# A minibinder against a bacterial DUF2971 domain-containing protein

Target sequence: MSKKIKLYHYTRAEIQSIEQKGILIRTIEQTRRDFMEQYKSKLSSQAIEHFTSSWGHECEDFNIDAQHSVWFVSKRPEENCMGVFYLVSMYGGEVISMIGEGNEDSKRFLESIGEPLEVVCSIPEDDPSLVRYGNTECRLQRAVMPSEIIEINKLSCNPAKSEWKY

Starting binder, 79 residues: HPNMAFSYYLAKLVVHRIRRGELLPDDGPKAETLELPGATVVVEEEDDDDGSKVRITIEAEGEVVVFEFNRRTKRLRLL

Co-folded model of the target and the binder:
Amino acid sequence: MSKKIKLYHYTRAEIQSIEQKGILIRTIEQTRRDFMEQYKSKLSSQAIEHFTSSWGHECEDFNIDAQHSVWFVSKRPEENCMGVFYLVSMYGGEVISMIGEGNEDSKRFLESIGEPLEVVCSIPEDDPSLVRYGNTECRLQRAVMPSEIIEINKLSCNPAKSEWKY
Amino acid sequence: HPNMAFSYYLAKLVVHRIRRGELLPDDGPKAETLELPGATVVVEEEDDDDGSKVRITIEAEGEVVVFEFNRRTKRLRLL
């Protein structure tokens, strides 16, 4: 058995989804479909139009350098650091939140669903899907299985003040 | 040491704002500075052959990370 390392992932997500499915890697199309299936009935018509028109103009290649990966740090960041804030303040990751932040209705909705989370994972240090960047960051080019999750910690996050705390 | 997840996030956010016409609109400036919480981002059209390339310079936590976005090919890459 290879030695395992403790890694920290920051996101805004539904806690039960993380508990039941782990941290998934989905295509852009799967992410959009899943989001609309789950939340379309709760979106304003302005937000729906914003998402659908924006997705029709997606830059398909701009993600090539950092393919769909689960990002980690090896040490817990200090409170209020902005890298974590951007990851936990809005639901849905880059596919959803980067589009949604361009419209006030959708932005407020994405700030209101899910929970700001620290997901603590145990990953084999020699996993072939693990790509290290510097001393403190890495990414995993596969999904994180539920059995690889040690704990899920709910954070405090105030999007209006750009603040978060453990 | 720069936070690469944060730098990639900001670079992609900048690309989305360009697509929405919020940065570097066709009849606007060739360079803009965006002050975000925790970062300063300079976005500038490169003086290249067809004007398709945009340089995205992110300064955060005393470090600088530079990306290139190509409007024609729609590629974003770390420089």

The site was largely helical. The binder's first helix ran from target W71 and E137, past Y86, F62 and M98, to E101 and the loop around C59. Binder P37 also met target Y86, while binder strands 4 and 5 reached target C59. Every structure here, and every gain, loss or tie in binding, is a computational estimate rather than a measurement.

## The helix and strand 5

The first mutant combined L to I at position 13, R to K at 20 and K to R at 74, and was predicted to bind more tightly than the start. Binder I13 kept target E101 and added packing on M98. Binder position 20 gave up its bonds to target M98 and E101 for a hydrogen bond to S54. Binder R74 moved from target C59 to E60, forming a salt bridge and a backbone hydrogen bond. Any of these could have helped, and the mutant became the current lead.

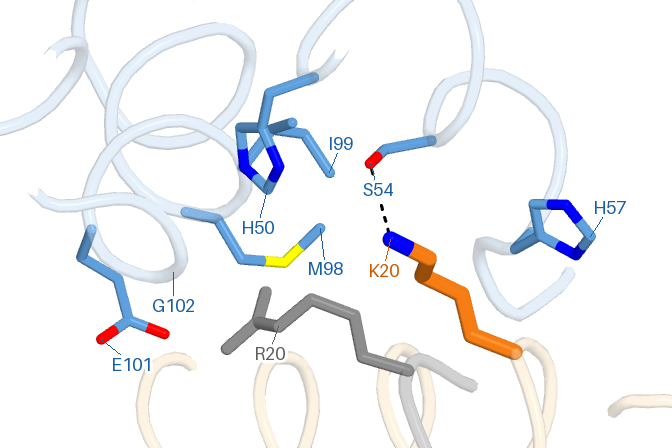
R to K at position 20 near target S54, H57, M98 and E101, with the old side chain gray, the new one orange and target residues blue. Each close-up shows one of several predicted models, with close polar atoms joined by dashes; only those that persist from model to model count as bonds in the text.

With M to F at position 4, K to Q at 12 and R to K at 74, computed binding fell sharply, and no reliable pose emerged. Binder K12 had formed salt bridges with target D65 and E94, which neutral glutamine cannot do. The binder's ties from M4 to target E137 and from R74 to E60 were also at stake.

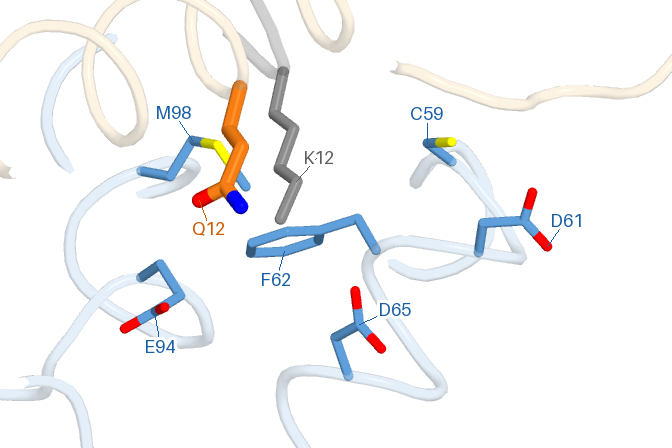
K to Q at position 12, with target F62, D65 and E94.

## The N-terminus and other contacts

Changing N to M at position 3 and E to D at 63 was expected to enhance affinity, and both mutations were kept. Binder M3 made a backbone hydrogen bond to target E137, where asparagine had only packed. Position 63 had no stable contact either way. The pose shifted, bringing binder P2 onto target V73, G83 and V84 while Y9 and L10 left target Y86, so the gain may reflect a reseated N-terminus.

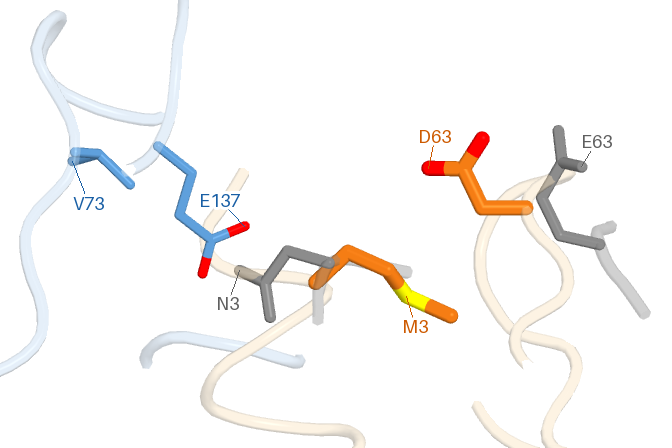
N to M at position 3 and E to D at 63, with target V73 and E137.

A mutant carrying P to M at position 2, Y to R at 8 and R to Q at 19 ranked level with the current lead and was not adopted. Binder R8 gained salt bridges to target D61 and E94. However, M2 lost proline's hydrophobic packing, and Q19 lost the hydrogen bond to target E58's backbone. Gains and losses may have cancelled.

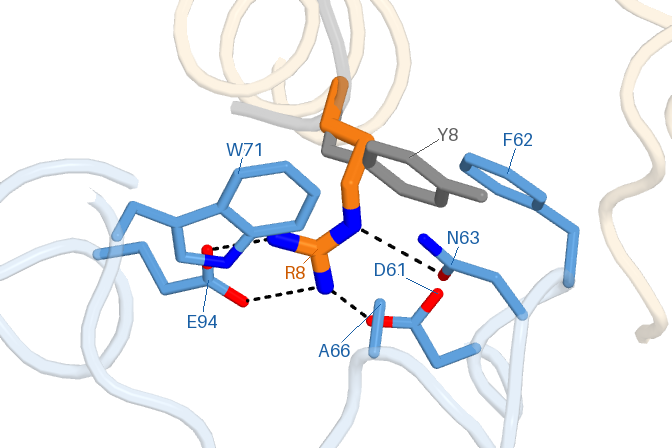
Y to R at position 8, with target D61, A66, W71 and E94.

Computed binding went down with P to S at position 2, L to F at 36 and E to M at 61. The small, polar serine left the target's V73, G83, V84 and L87 patch, though binder M3 moved onto part of it and lost its bond to target E137. Binder M61 packed on target C81, and F36 only grazed Y86, as leucine had. The new packing apparently did not compensate.

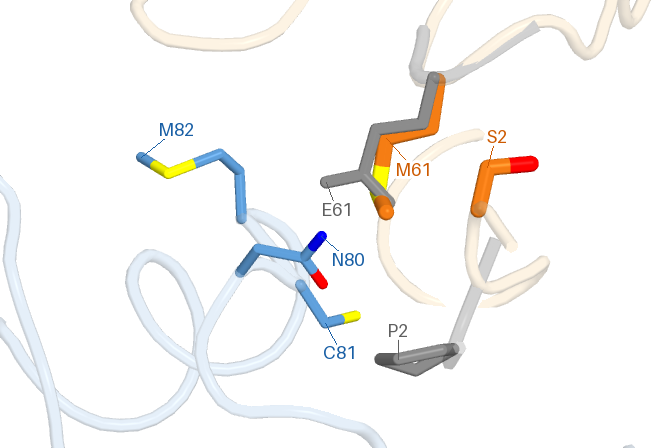
P to S at position 2 and E to M at 61 near target C81 and M82, with the old binder laid onto the new pose.

Replacing M with H at position 4 and A with V at 5 ranked far lower, leaving the pose uncertain. Both original residues had packed on target W71 and hydrogen-bonded to E137 through their backbones. A more polar ring or a branched valine may fit poorly where the helix approaches so closely.

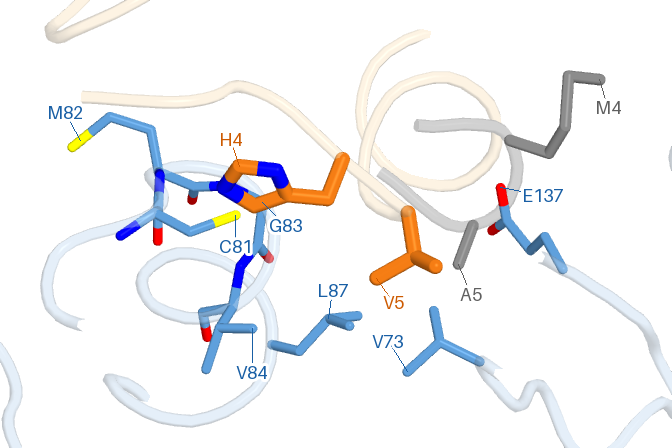
M to H at position 4 and A to V at 5, laid onto the earlier pose near target V73, L87 and E137.

The pairing of H to F at position 1 and E to R at 61 was predicted to bind much more weakly, with no dependable placement. Both binder residues had only brushed the target, near C81, so their contacts do not explain the drop.

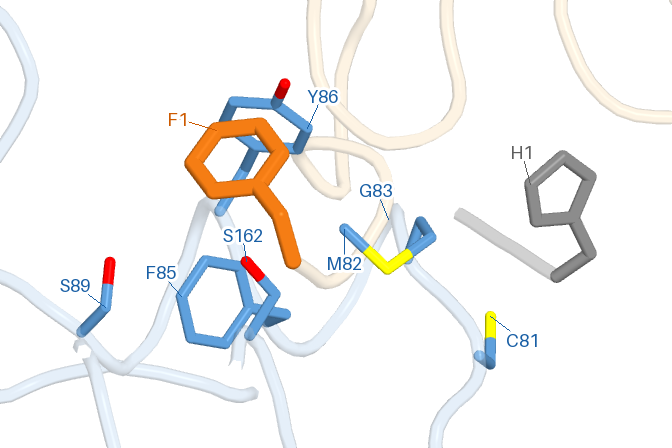
H to F at position 1, laid onto the earlier pose near target C81, M82 and Y86.

## The helix face and flanking loops

Y to R at position 9, R to W at 19 and E to D at 61 were together expected to reduce affinity greatly. Binder R9 gained a salt bridge to target E94 but lost tyrosine's packing on M98 and hydrogen bond to S97. Binder W19 packed on target C59 and F62 without arginine's bond to E58, and D61 made no lasting contact. The pose shifted and binder P2 left its patch, suggesting that the new contacts came at the cost of overall fit.

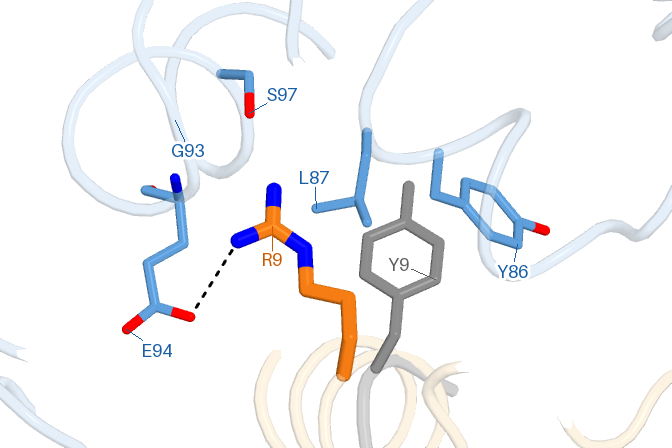
Y to R at position 9 near target L87, E94 and S97, with the old binder laid onto the new pose.

Another mutant, with M to Q at position 4, V to L at 15 and L to Y at 36, ranked far lower and could not be placed reliably. Glutamine put a polar amide where methionine had lain against target W71 and Y133. Leucine enlarged a residue packed on target F62, and tyrosine added bulk near Y86. Polarity or crowding could have been responsible.

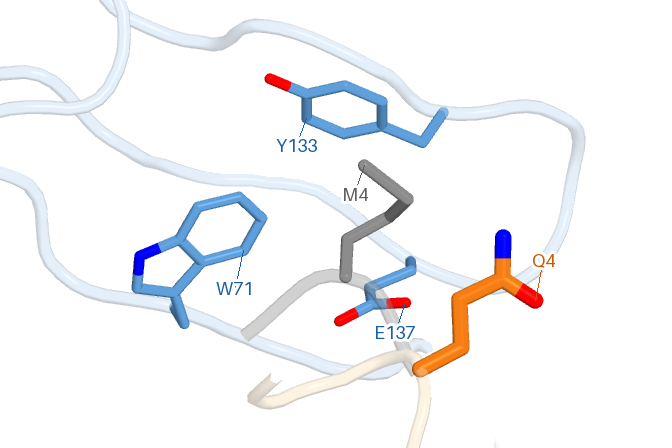
M to Q at position 4, laid onto the earlier pose near target W71, Y133 and E137.

Computed binding dropped steeply for R to N at position 17, E to Q at 61 and R to Q at 74, and the pose was unresolved. Asparagine could not preserve binder R17's salt bridge to target E101. Binder R74 had packed on target C59, while E61 had made little contact. Removing two positive charges plausibly hurt against this acidic surface.

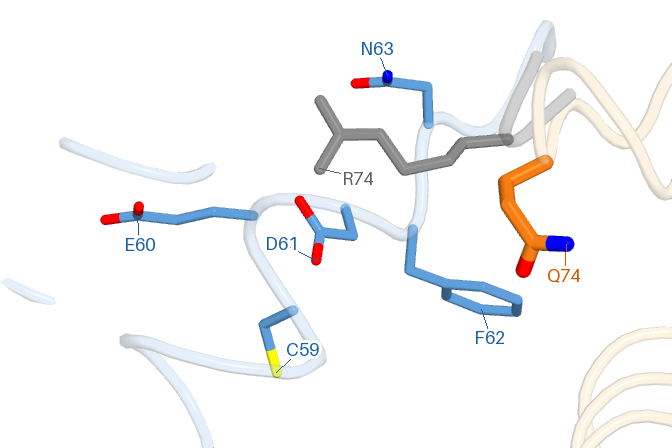
R to Q at position 74, with target C59, E60 and D61.

P to M at position 2, R to Q at 19 and R to K at 74 left predicted affinity about unchanged, and the current lead stayed. All three new residues made only glancing contact, but binder M3 took over packing on target V73 and G83, and H1 hydrogen-bonded to E137. The N-terminus seemed able to redistribute its contacts.

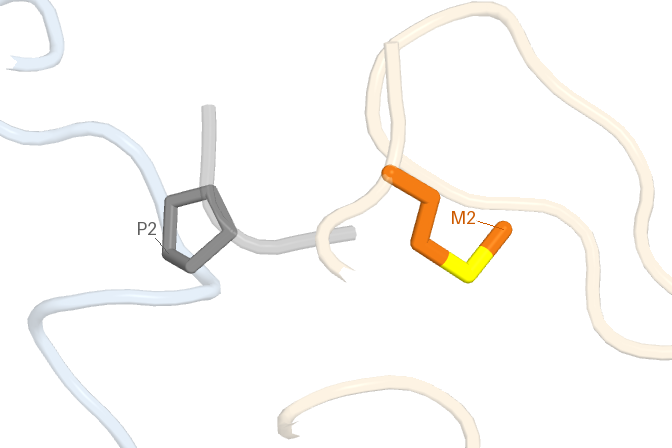
P to M at position 2, with the old binder laid onto the new pose and no target residue close enough to draw.

Swapping P for V at position 37 and L for A at 78 was predicted to weaken binding severely, without a trustworthy pose. Binder P37 had made a backbone hydrogen bond to target Y86, and its rigid ring may have held that loop in shape. L78 had no persistent target contact, so any effect there was probably indirect.

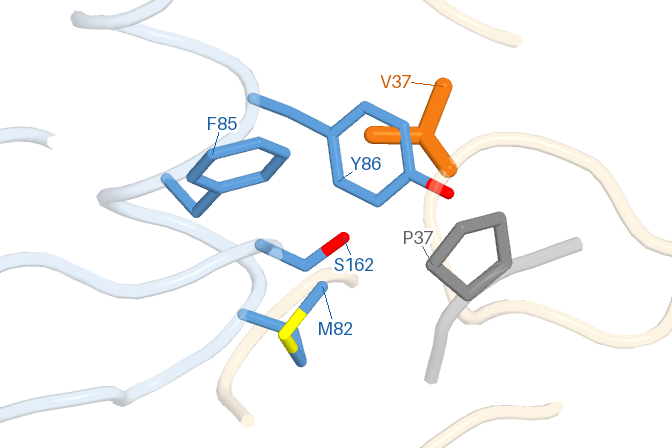
P to V at position 37, laid onto the earlier pose near target M82, F85 and Y86.

M to A at position 4 with V to S at 15 ranked far lower, and its placement was doubtful. Both mutations removed hydrophobic bulk, the first against target W71 and Y133, the second against F62. Larger and smaller replacements had now fared badly at both positions, hinting at a need for precise fit, although none was tested alone.

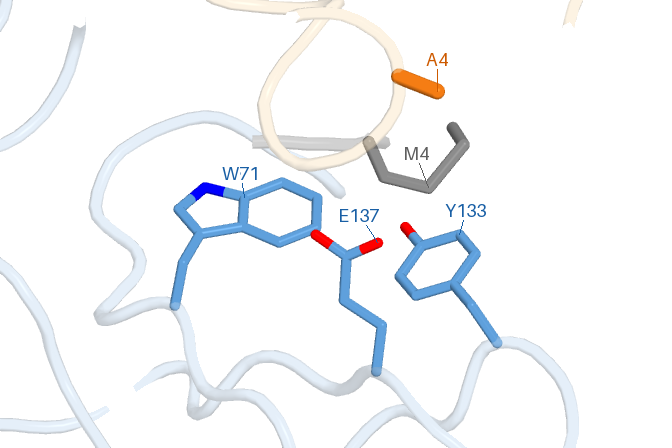
M to A at position 4, laid onto the earlier pose near target W71, Y133 and E137.

## Around target E94 and M98

Computed binding went up with P to M at position 2, K to H at 12 and E to L at 46, making this mutant the current lead. Binder H12 traded lysine's salt bridge to target E94 for a hydrogen bond, kept F62 and added packing on M98. Its ring may suit this mixed polar and hydrophobic spot. Neither M2 nor L46 held a target contact, but the pose shifted, with binder M3 replacing M4 on target W71, so histidine cannot take sole credit.

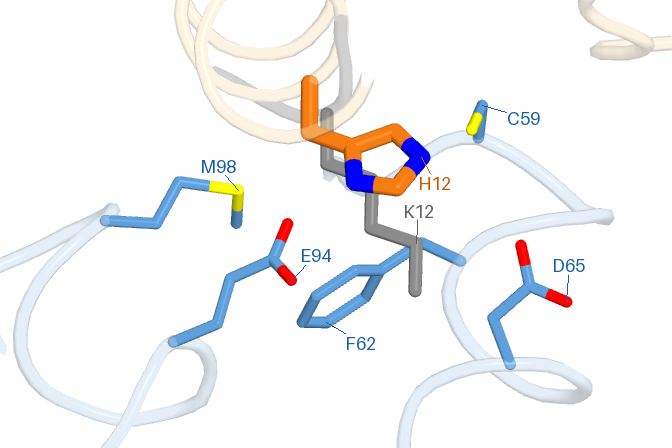
K to H at position 12, with target F62, E94 and M98.

The combination of Y to R at position 8, H to K at 12 and R to K at 71 was expected to reduce affinity. Binder R8 formed salt bridges with target D61 and E94. Binder K12 also paired with E94 but lacked histidine's packing on F62 and M98, while position 71 stayed out of contact. Charge pairing seemed a poor substitute for that packing.

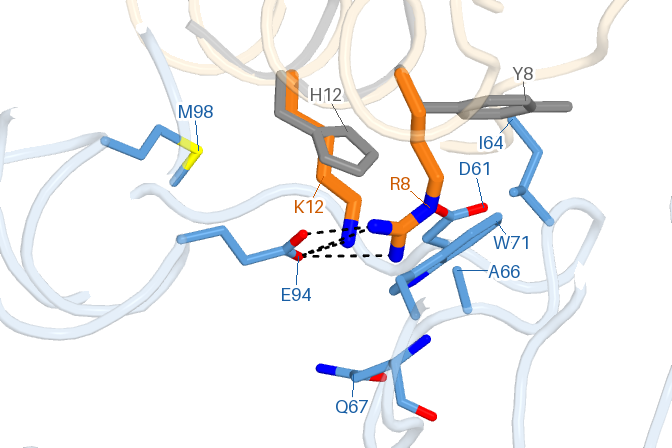
H to K at position 12 and Y to R at 8, with target D61, E94 and M98.

With H to Y at position 16, L to E at 36 and F to Y at 69, the binder was predicted to bind far more weakly. Binder Y16 still hydrogen-bonded to target S54 but lost H57. Binder E36 put a negative charge near target E101, probably causing repulsion. Binder Y69 left target C59, and R74 lost its salt bridge to E60.

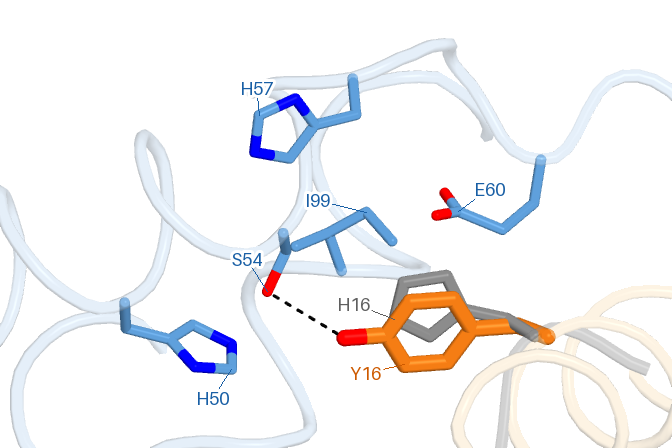
H to Y at position 16, with target S54, H57 and I99.

A mutant with just Y to R at position 8 and H to K at 12 ranked lower, so the earlier drop had not required the position 71 mutation. Binder R8 only skimmed target D61 and D65, and K12 again bridged to E94 without packing on F62 or M98. Since R8 had previously appeared in a neutral mutant, losing histidine was the likelier cause, though this was not isolated.

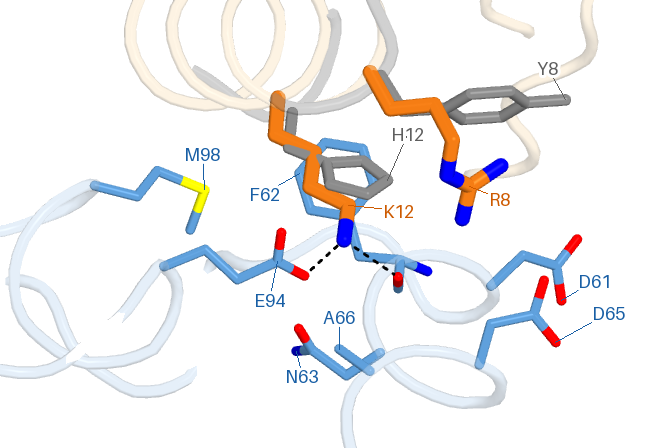
H to K at position 12 and Y to R at 8, with target F62, D65, E94 and M98.

## What this target wants

The best design carried M2, M3, H12, I13, K20, L46, D63 and R74. It ranked far higher than the start, with a confidently predicted interface.

Final binder: HMMMAFSYYLAHIVVHRIRKGELLPDDGPKAETLELPGATVVVEELDDDDGSKVRITIEAEGDVVVFEFNRRTRRLRLL

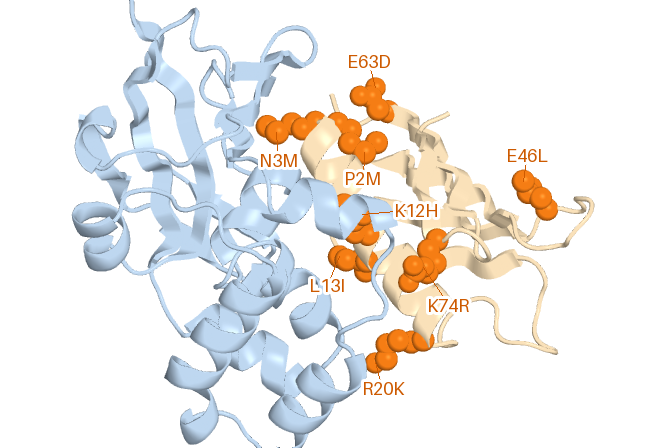
The final complex, with the target pale blue, the binder pale orange and side chains that differ from the start as orange spheres.

The predictions favored a helix with close packing and well-placed polar groups. At its start, binder M3 and A5 covered target W71, while the backbones of M4 and A5 bonded to E137. Binder F6, Y9, L10 and P37 supplied hydrophobic surface for target Y86. In the middle, the models preferred histidine at 12, against target F62, E94 and M98, with a hydrophobic side chain at 13.

Farther along, binder V15 and F69 packed on target C59, and H16 and K20 hydrogen-bonded to S54. Arginines at 17, 74 and 75 met target E101, E60 and D61, and binder E61 bonded to the backbone of target M82. Positions 2 and 19 appeared more tolerant.

The predictions argued against replacing binder M4, V15, P37 or E61, placing an acid at 36, or trading packing for salt bridges to target E94. Because every mutant carried several mutations, these preferences remain inferences from combinations.